Minibinder substitutions against dephospho-CoA kinase

The target was dephospho-CoA kinase, the enzyme that completes coenzyme A synthesis, from an unclassified Candidatus Omnitrophota organism; the sequence may cover only one domain. Its site comprised several helices and nearby loops, mixing hydrophobic and charged side chains.

Target sequence: MLSVGITGSFGTGKTAVAKLLARQGAKVLDADEIAHRLIAPRGTCYPTIVRQFGKGILTRGCIDRRKLARIVFADPRKLKQLEKIIHPAVGREVRAKLKGFAKNKRNRIVAVEVPLLFESGLNRLVDQVIVVKSSREVQWKRLTARSNMPKEEIAKRIQSQMPLQEKIKRADFVVDNSGDLNNTQKQVREIWDQLIKKYV

Starting binder, 82 residues in three helices: DEEEEEEEFEKSLEAIRKMIHDLFEFMVKNDDDPDKGDKAKKMFEKVLKRLFDLLDEAEKKGNEKIADEVESVMWFFPLLFD

The predicted pose of the binder on its target:
């Protein structure tokens, strides 16, 4: 079994790349889905978060994400405290799931979608890294697809772009998701073929 | 000049934190408004716009500290909004 981390800046289309890998036969883990389960009443982060931030964050026995957000986004130290609870727990859960998949020889490739793969240190749990990039124009269109934002404002943002070069330098593969779906799919198929060759 | 730039970045980030706070205050209150979901989505998109702009400027200027802080907010902000 070979594990692959999928990362990239917000809005680059990591989920689309993950879905294309799944169509090739990969199992896919989503770190955001894992985080939501860890916060749920039966999740391992629930008692620690309630202890840290108080029972006032609960609605009907569940962590009310809106109440928690009010606390952690008001104070960057509290956001860091939440980070210190969730990131290691996501790492432990990802590690456990990867070990579970490794028991079944039919699981050749397992992908893990992680927004902050390098920053969280979760890149150390995977064998290979795919960085997904797109032009700032395309990133913005995806974020604002249902927005009434003026076109002049969009154009100003495209002009101030900087490349995602440090993450690209550390990646084993780069997917350019600036084009259409067929172009992205071709890149993913080529990566898949290379990943299968590395599977021993 | 670099000190003035850093203060501008931190002021921008603090303004965004206030916008995020106001959004979640709105979402916790006024549960009877039938348009609350649409209003919250518009506020969410506005915050994302500001975060994206600040991240872009921080990366352009090589301010790794501000860029890292913005990326952390960008992970948790959508996570807690849903």
């Amino acid at each position: 079994m070979l594990s692959v981390g999928i990362t990239g800046s917000f809005g680059t289309g990591k989920t689309a790349v993950a879905k294309l890998l799944a169509r090739q036969g990969a199992k896919v883990l989503d770190a955001d889905e894992i985080a939501h389960r860890l916060i749920a009443p039966r999740g391992t982060c629930y008692p620690t978060i309630v202890r840290q931030f108080g029972k006032g964050i609960l609605t009907r026995g569940c962590i009310d994400r809106r109440k928690l957000a009010r606390i952690v986004f008001a104070d960057p130290r509290k956001l860091k405290q939440l980070e210190k609870i969730i990131h290691p727990a996501v790492g432990r859960e990802v590690r456990a799931k990867l070990k579970g998949f490794a028991k079944n020889k039919r699981n050749r490739i397992v992908a893990v979608e992680v927004p902050l793969l390098f920053e969280s240190g979760l890149n150390r749990l995977v064998d290979q890294v795919i960085v997904v990039k797109s032009s700032r124009e395309v990133q913005w269109k995806r974020l604002t697809a249902r927005s009434n934002m003026p076109k002049e404002e969009i154009a100003k943002r495209i002009q101030s772009q900087m490349p995602l070069q440090e993450k690209i330098k550390r990646a084993d593969f780069v997917v350019d998701n600036s084009g259409d779906l067929n172009n992205t799919q071709k890149q993913v198929r080529e990566i898949w073929d290379q990943l299968i060759k590395k599977y021993v | 000049d670099e000190e003035e730039e850093e203060e501008e970045f931190e002021k921008s980030l603090e303004a965004i934190r206030k916008m995020i706070h106001d959004l979640f205050e709105f979402m916790v209150k006024n549960d009877d408004d039938p348009d609350k979901g649409d209003k919250a989505k518009k506020m969410f998109e506005k915050v994302l716009k500001r975060l994206f702009d600040l991240l872009d400027e921080a990366e352009k200027k090589g301010n790794e500290k501000i860029a890292d802080e913005v990326e952390s907010v960008m992970w948790f902000f959508p996570l807690l909004f849903d």

All structures and binding effects described here were computed, not measured. Each round modified the running best and was compared with it, and only improvements were carried forward.

1. In R17Y+K46D, binder R17 had rested on target P76, while K46 had no stable contact. Predicted affinity rose, and the pair was kept. Y17 reached target F73, P76 and L79, although binder helix 3 lost its packing on F73. An aromatic ring plausibly suited this hydrophobic patch, but D46, still without a stable partner, may also have contributed.

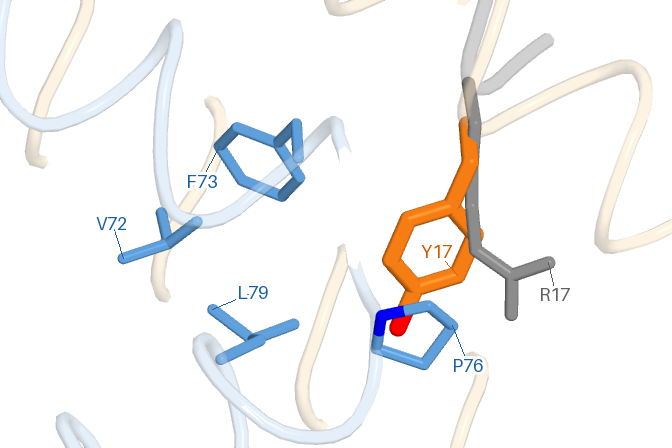
R17Y beside target F73, P76 and L79, with the old side chain gray, the new one orange and target residues blue. Only one of the repeated predictions is pictured each time, with dashes for its possible hydrogen bonds; the text counts only contacts that most of the models share.

2. F76R+L79W changed helix 3, where binder F76 had packed against target L79, L82, E83 and I86, and binder L79 against target D32, A35 and H36. The pair was predicted to be strongly deleterious, leaving no reliable binding pose. Burying arginine among mostly hydrophobic residues was a likely cost, though it was not tested alone.

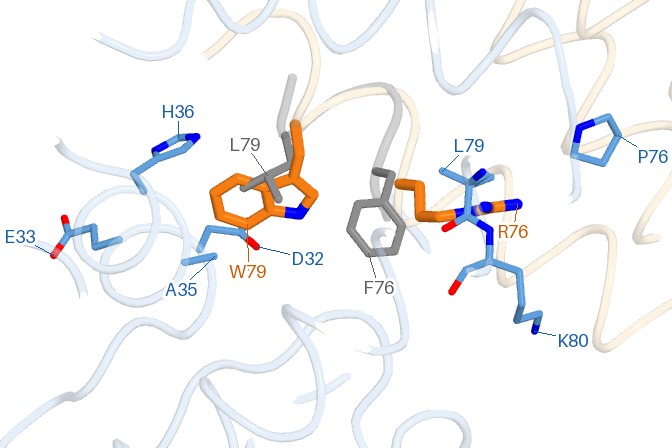
F76R+L79W, overlaid on the earlier pose, near target D32, H36 and L79.

3. K42R+K49L+K60R replaced three helix 2 lysines, of which only K49 had steady contacts, with target W140 and M149. The predicted effect was neutral, and the running best stayed. L49 retained W140, R60 met target M162, and R42 grazed target N148. These small exchanges may have offset each other.

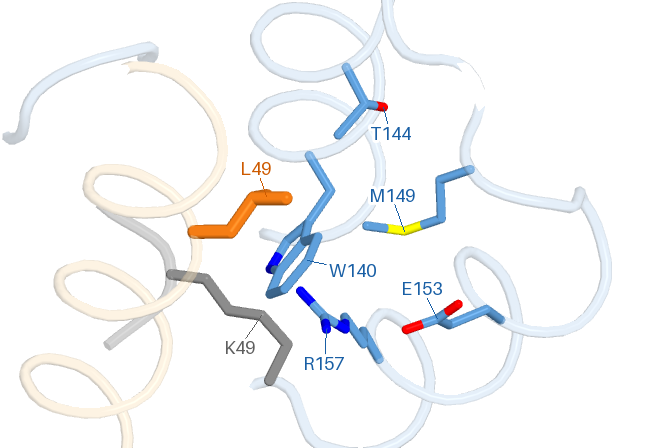
K49L with target W140, M149 and R157.

4. Before V28Y+W75K, binder V28 lay against target R66 and R70, and W75 hydrogen-bonded to target D32 while packing on H87, P115 and L116. The variant underperformed badly in silico and could not be placed with confidence. Lysine probably could not replace the indole's broad surface, and tyrosine may have crowded position 28.

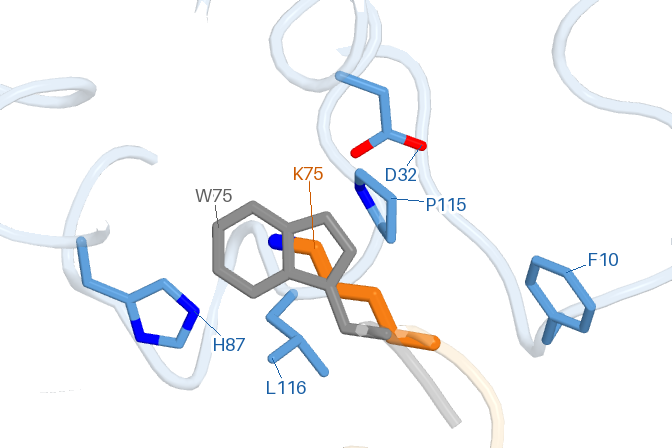
W75K with target D32, H87, P115 and L116.

5. H21W+L48M altered binder H21, which touched target R70 and A74, and binder L48, which touched target L143. Predicted affinity fell. W21 only brushed the histidine's partners, and M48 moved to target F10, suggesting that neither fitted its predecessor's place.

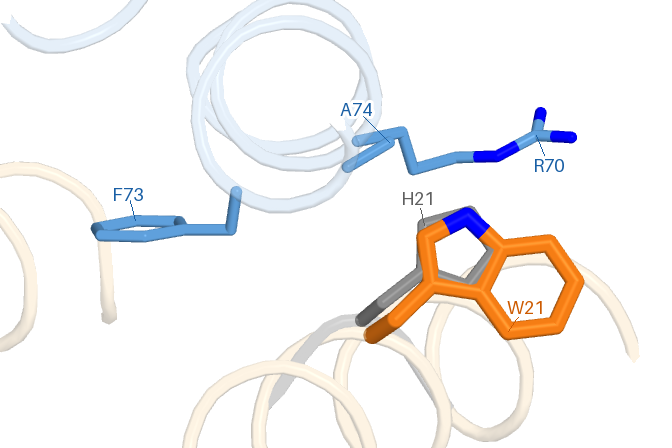
H21W with target R70, F73 and A74.

6. F52W+E71D+L80I involved binder F52 (on target F10, Q139 and L143), E71 (on target L116 and E119, salt-bridged to K167) and L80 (on target R65 and A69). Predicted affinity dropped sharply, and no dependable pose emerged. Each substitution preserved chemistry but altered shape, so poor fit was plausible, with no single cause identifiable.

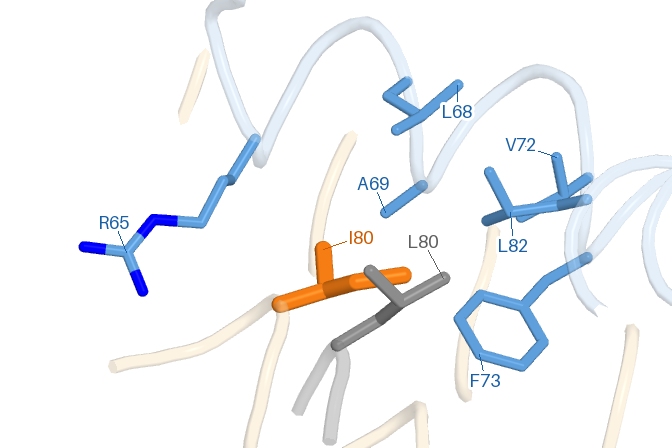
L80I with target R65, A69 and F73.

7. E25R+E59K reversed two charges: binder E25 had formed a salt bridge with target R70, and E59 had touched target P163. The combination was predicted to be deleterious. The pose shifted, R25 had no lasting partner, and K59 scarcely reached target E119. Facing R70 with another arginine was probably unfavorable.

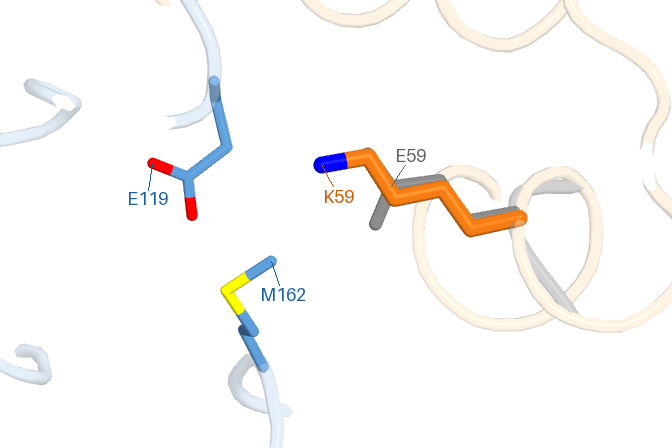
E59K near target E119 and M162, with the old binder overlaid on the new pose.

8. F24E+E25Q+V28W reworked helix 1, where binder F24 covered target R66, A69 and F73, E25 paired with R70, and V28 touched both arginines. It underperformed severely in silico, with no credible pose. Lost aromatic packing, the lost charge pair or added bulk could each have been responsible.

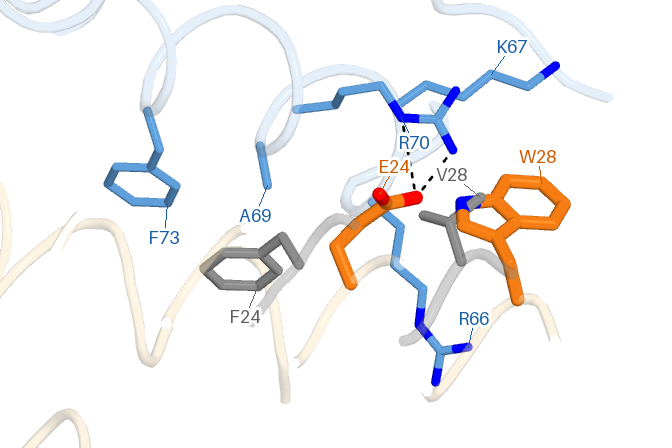
F24E and V28W with target R66, A69, R70 and F73.

9. For I20R+V28W, the original binder contacts were I20 on target F73 and V28 on target R66 and R70. Predicted affinity fell steeply, and placement became uncertain. Every large aromatic at position 28 had accompanied such a result, hinting at limited room, but always alongside a new charge at a hydrophobic contact.

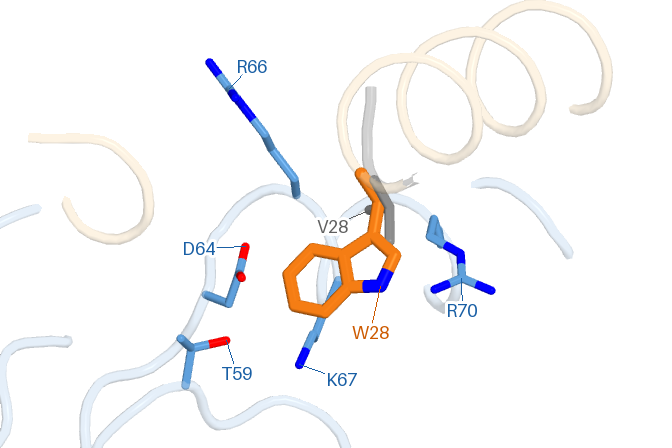
V28W, overlaid on the earlier pose, near target R66 and R70.

10. E71A+F81L removed binder E71, which bridged to target K167 and lay on L116 and E119, and F81, which lacked steady contacts. This was predicted to be deleterious. A71 barely reached L116, and L81 found no partner. The glutamate's packing and salt bridge may have outweighed its repulsion from E119.

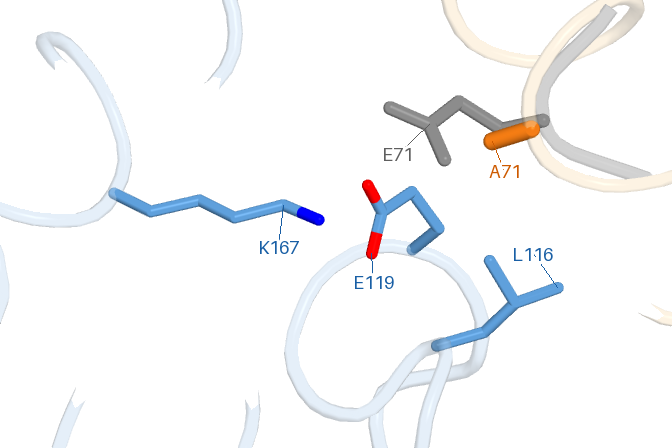
E71A with target L116, E119 and K167.

11. F9M+L79W combined binder F9, away from the interface, with binder L79, which sat on target D32, A35 and H36. The variant outperformed the running best in silico and replaced it. W79 extended the packing to target I39 and I86 and hydrogen-bonded to H36, while M9 made no steady contact. The indole probably filled the space better, which also pointed to F76R as the problem in round 2.

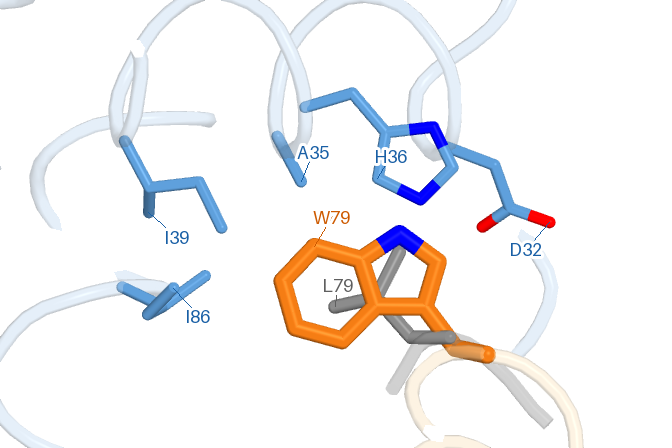
L79W with target D32, A35, H36, I39 and I86.

12. L80F+F81Y changed binder L80, resting on target R65 and A69, and F81, now grazing target R66. The pair was predicted to be beneficial and was carried forward. F80 added target L68, V72 and F73, and Y81 made a backbone hydrogen bond with R66. The larger ring likely covered the hydrophobic patch more fully, though the two effects were not separated.

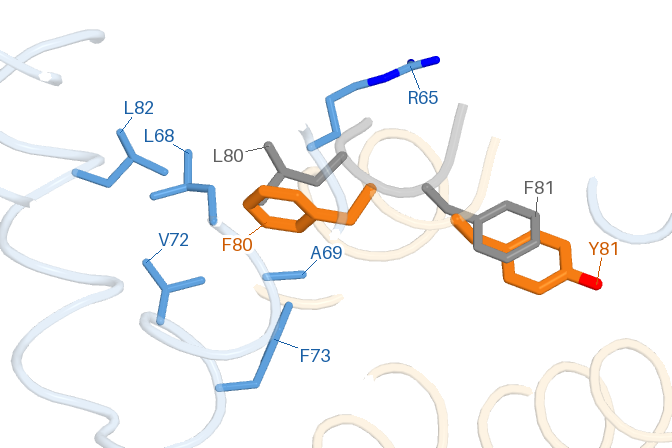
L80F+F81Y with target R65, L68, A69, V72 and F73.

13. F24L+E25D shortened binder F24, then on target R66 and A69, and E25, which packed and paired with target R70. Predicted affinity declined. L24 traded R66 for R70, while D25 kept the salt bridge without the packing. Neighboring helix 1 contacts also disappeared, suggesting that reach mattered as well as charge.

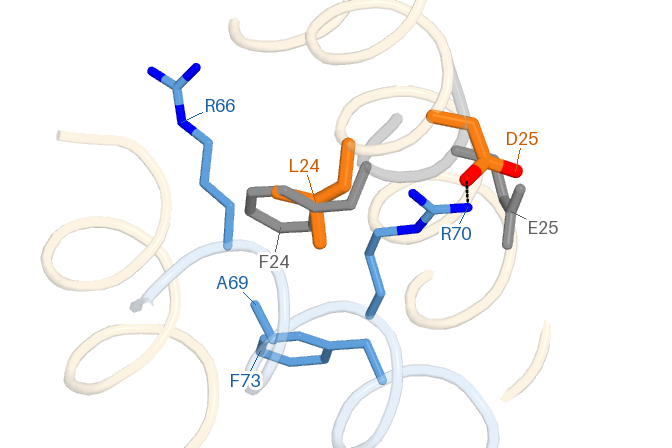
F24L+E25D with target R66, A69, R70 and F73.

14. In E64I+F76T, binder E64 had lain against the like-charged target E166, and F76 against target L79, L82, E83 and I86. The design underperformed in silico. Both new residues made only glancing contacts. Threonine probably left the phenylalanine's pocket underfilled, outweighing any relief of repulsion.

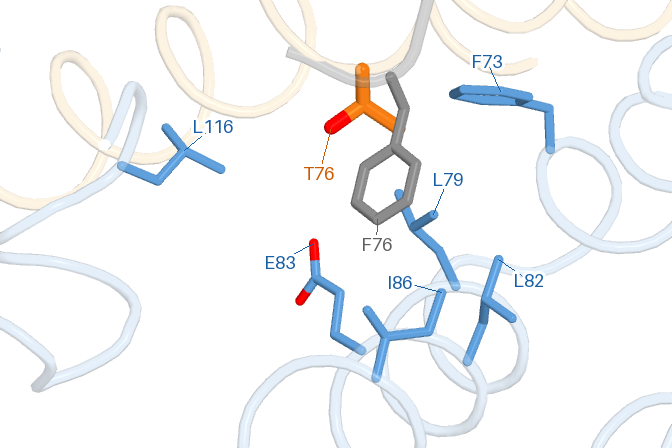
F76T with target L79, L82, E83 and I86.

15. E59R+W75Y replaced binder E59, by then bonded to target R136 and Q165, and W75, on target D32, A35, P115 and L116. The predicted effect was deleterious. R59 lost those bonds and approached the positive target K167. Y75 kept the D32 hydrogen bond but packed less widely. Either change could explain the decline.

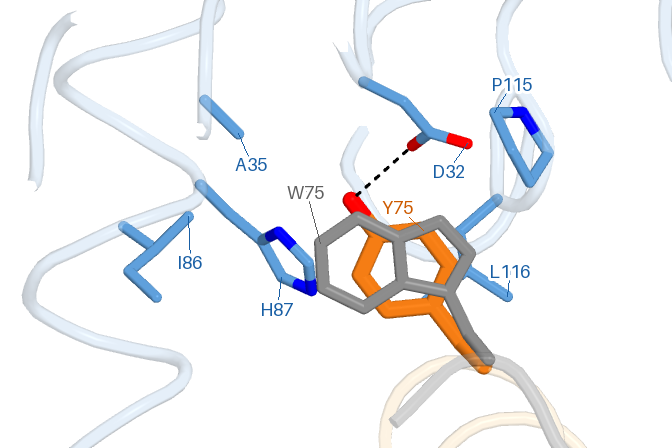
W75Y with target D32, A35, P115 and L116.

16. K42R+S72I+P78S altered binder K42 (no steady contact), S72 (hydrogen-bonded to target E83) and P78 (on target F10 and L143). Predicted affinity rose, and all three were retained. I72 packed against target E83, L116 and E119, S78 kept F10, and R42 had no stable partner. Added nonpolar surface may have helped, as may removing a proline from helix 3.

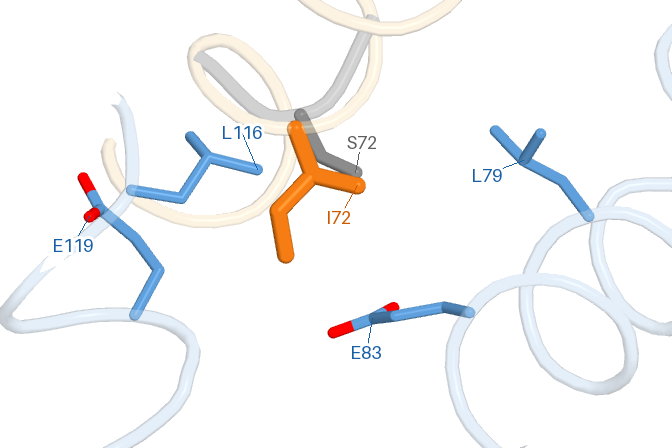
S72I with target L79, E83, L116 and E119.

17. K49D+W79H changed binder K49, on target W140 and R157, and W79, on target H36, I39 and R65. It underperformed the running best in silico. D49 gained a salt bridge to R157, but H79 left H36 and I39 for target F10 and D32. Losing the indole's packing probably cost more than the bridge returned.

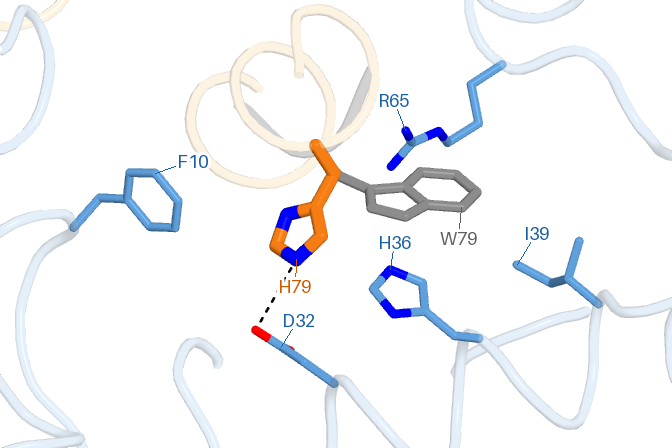
W79H with target F10, D32, H36, I39 and R65.

The overall best came from round 16 and carried F9M+R17Y+K42R+K46D+S72I+P78S+L79W+L80F+F81Y. It far outperformed the starting binder in silico, with a confidently modelled interface.

Final sequence: DEEEEEEEMEKSLEAIYKMIHDLFEFMVKNDDDPDKGDKAKRMFEDVLKRLFDLLDEAEKKGNEKIADEVEIVMWFFSWFYD

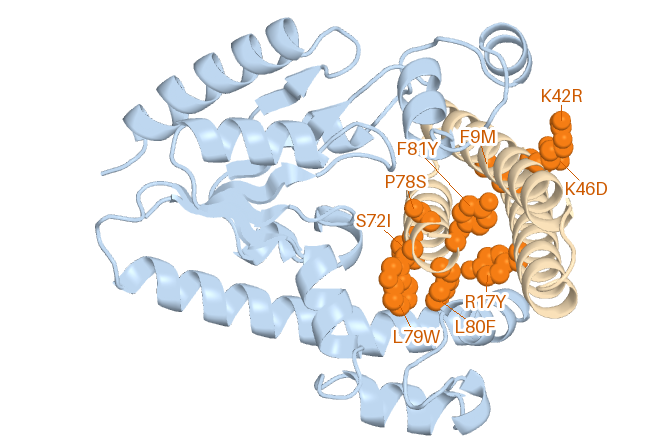
The final complex, with the target pale blue, the binder pale orange and the substituted side chains as orange spheres.

The predictions favored large aromatics on binder helix 3: W75 at target D32, P115 and L116; F76 at target L79, L82 and I86; W79 at target H36 and I39; and F80 at target L68, V72 and F73. Nonpolar I72 sat nearby on target L116. On helix 1, they favored binder Y17 and I20 around target F73, with F24 and a compact V28 along target R66. On helix 2, binder L48 and F52 covered target W140 and L143.

Around this core, the predictions favored acids facing target arginines: binder E25 with R70, D56 with R136, and D46, in the final model, with R157. They also favored keeping glutamate at binder positions 59 and 71. Changes to avoid were charges at hydrophobic contacts, smaller replacements for the core aromatics, bulky rings at binder position 28, and positive residues at 25 or 59. Because every round combined substitutions, these single-position preferences remained inferences.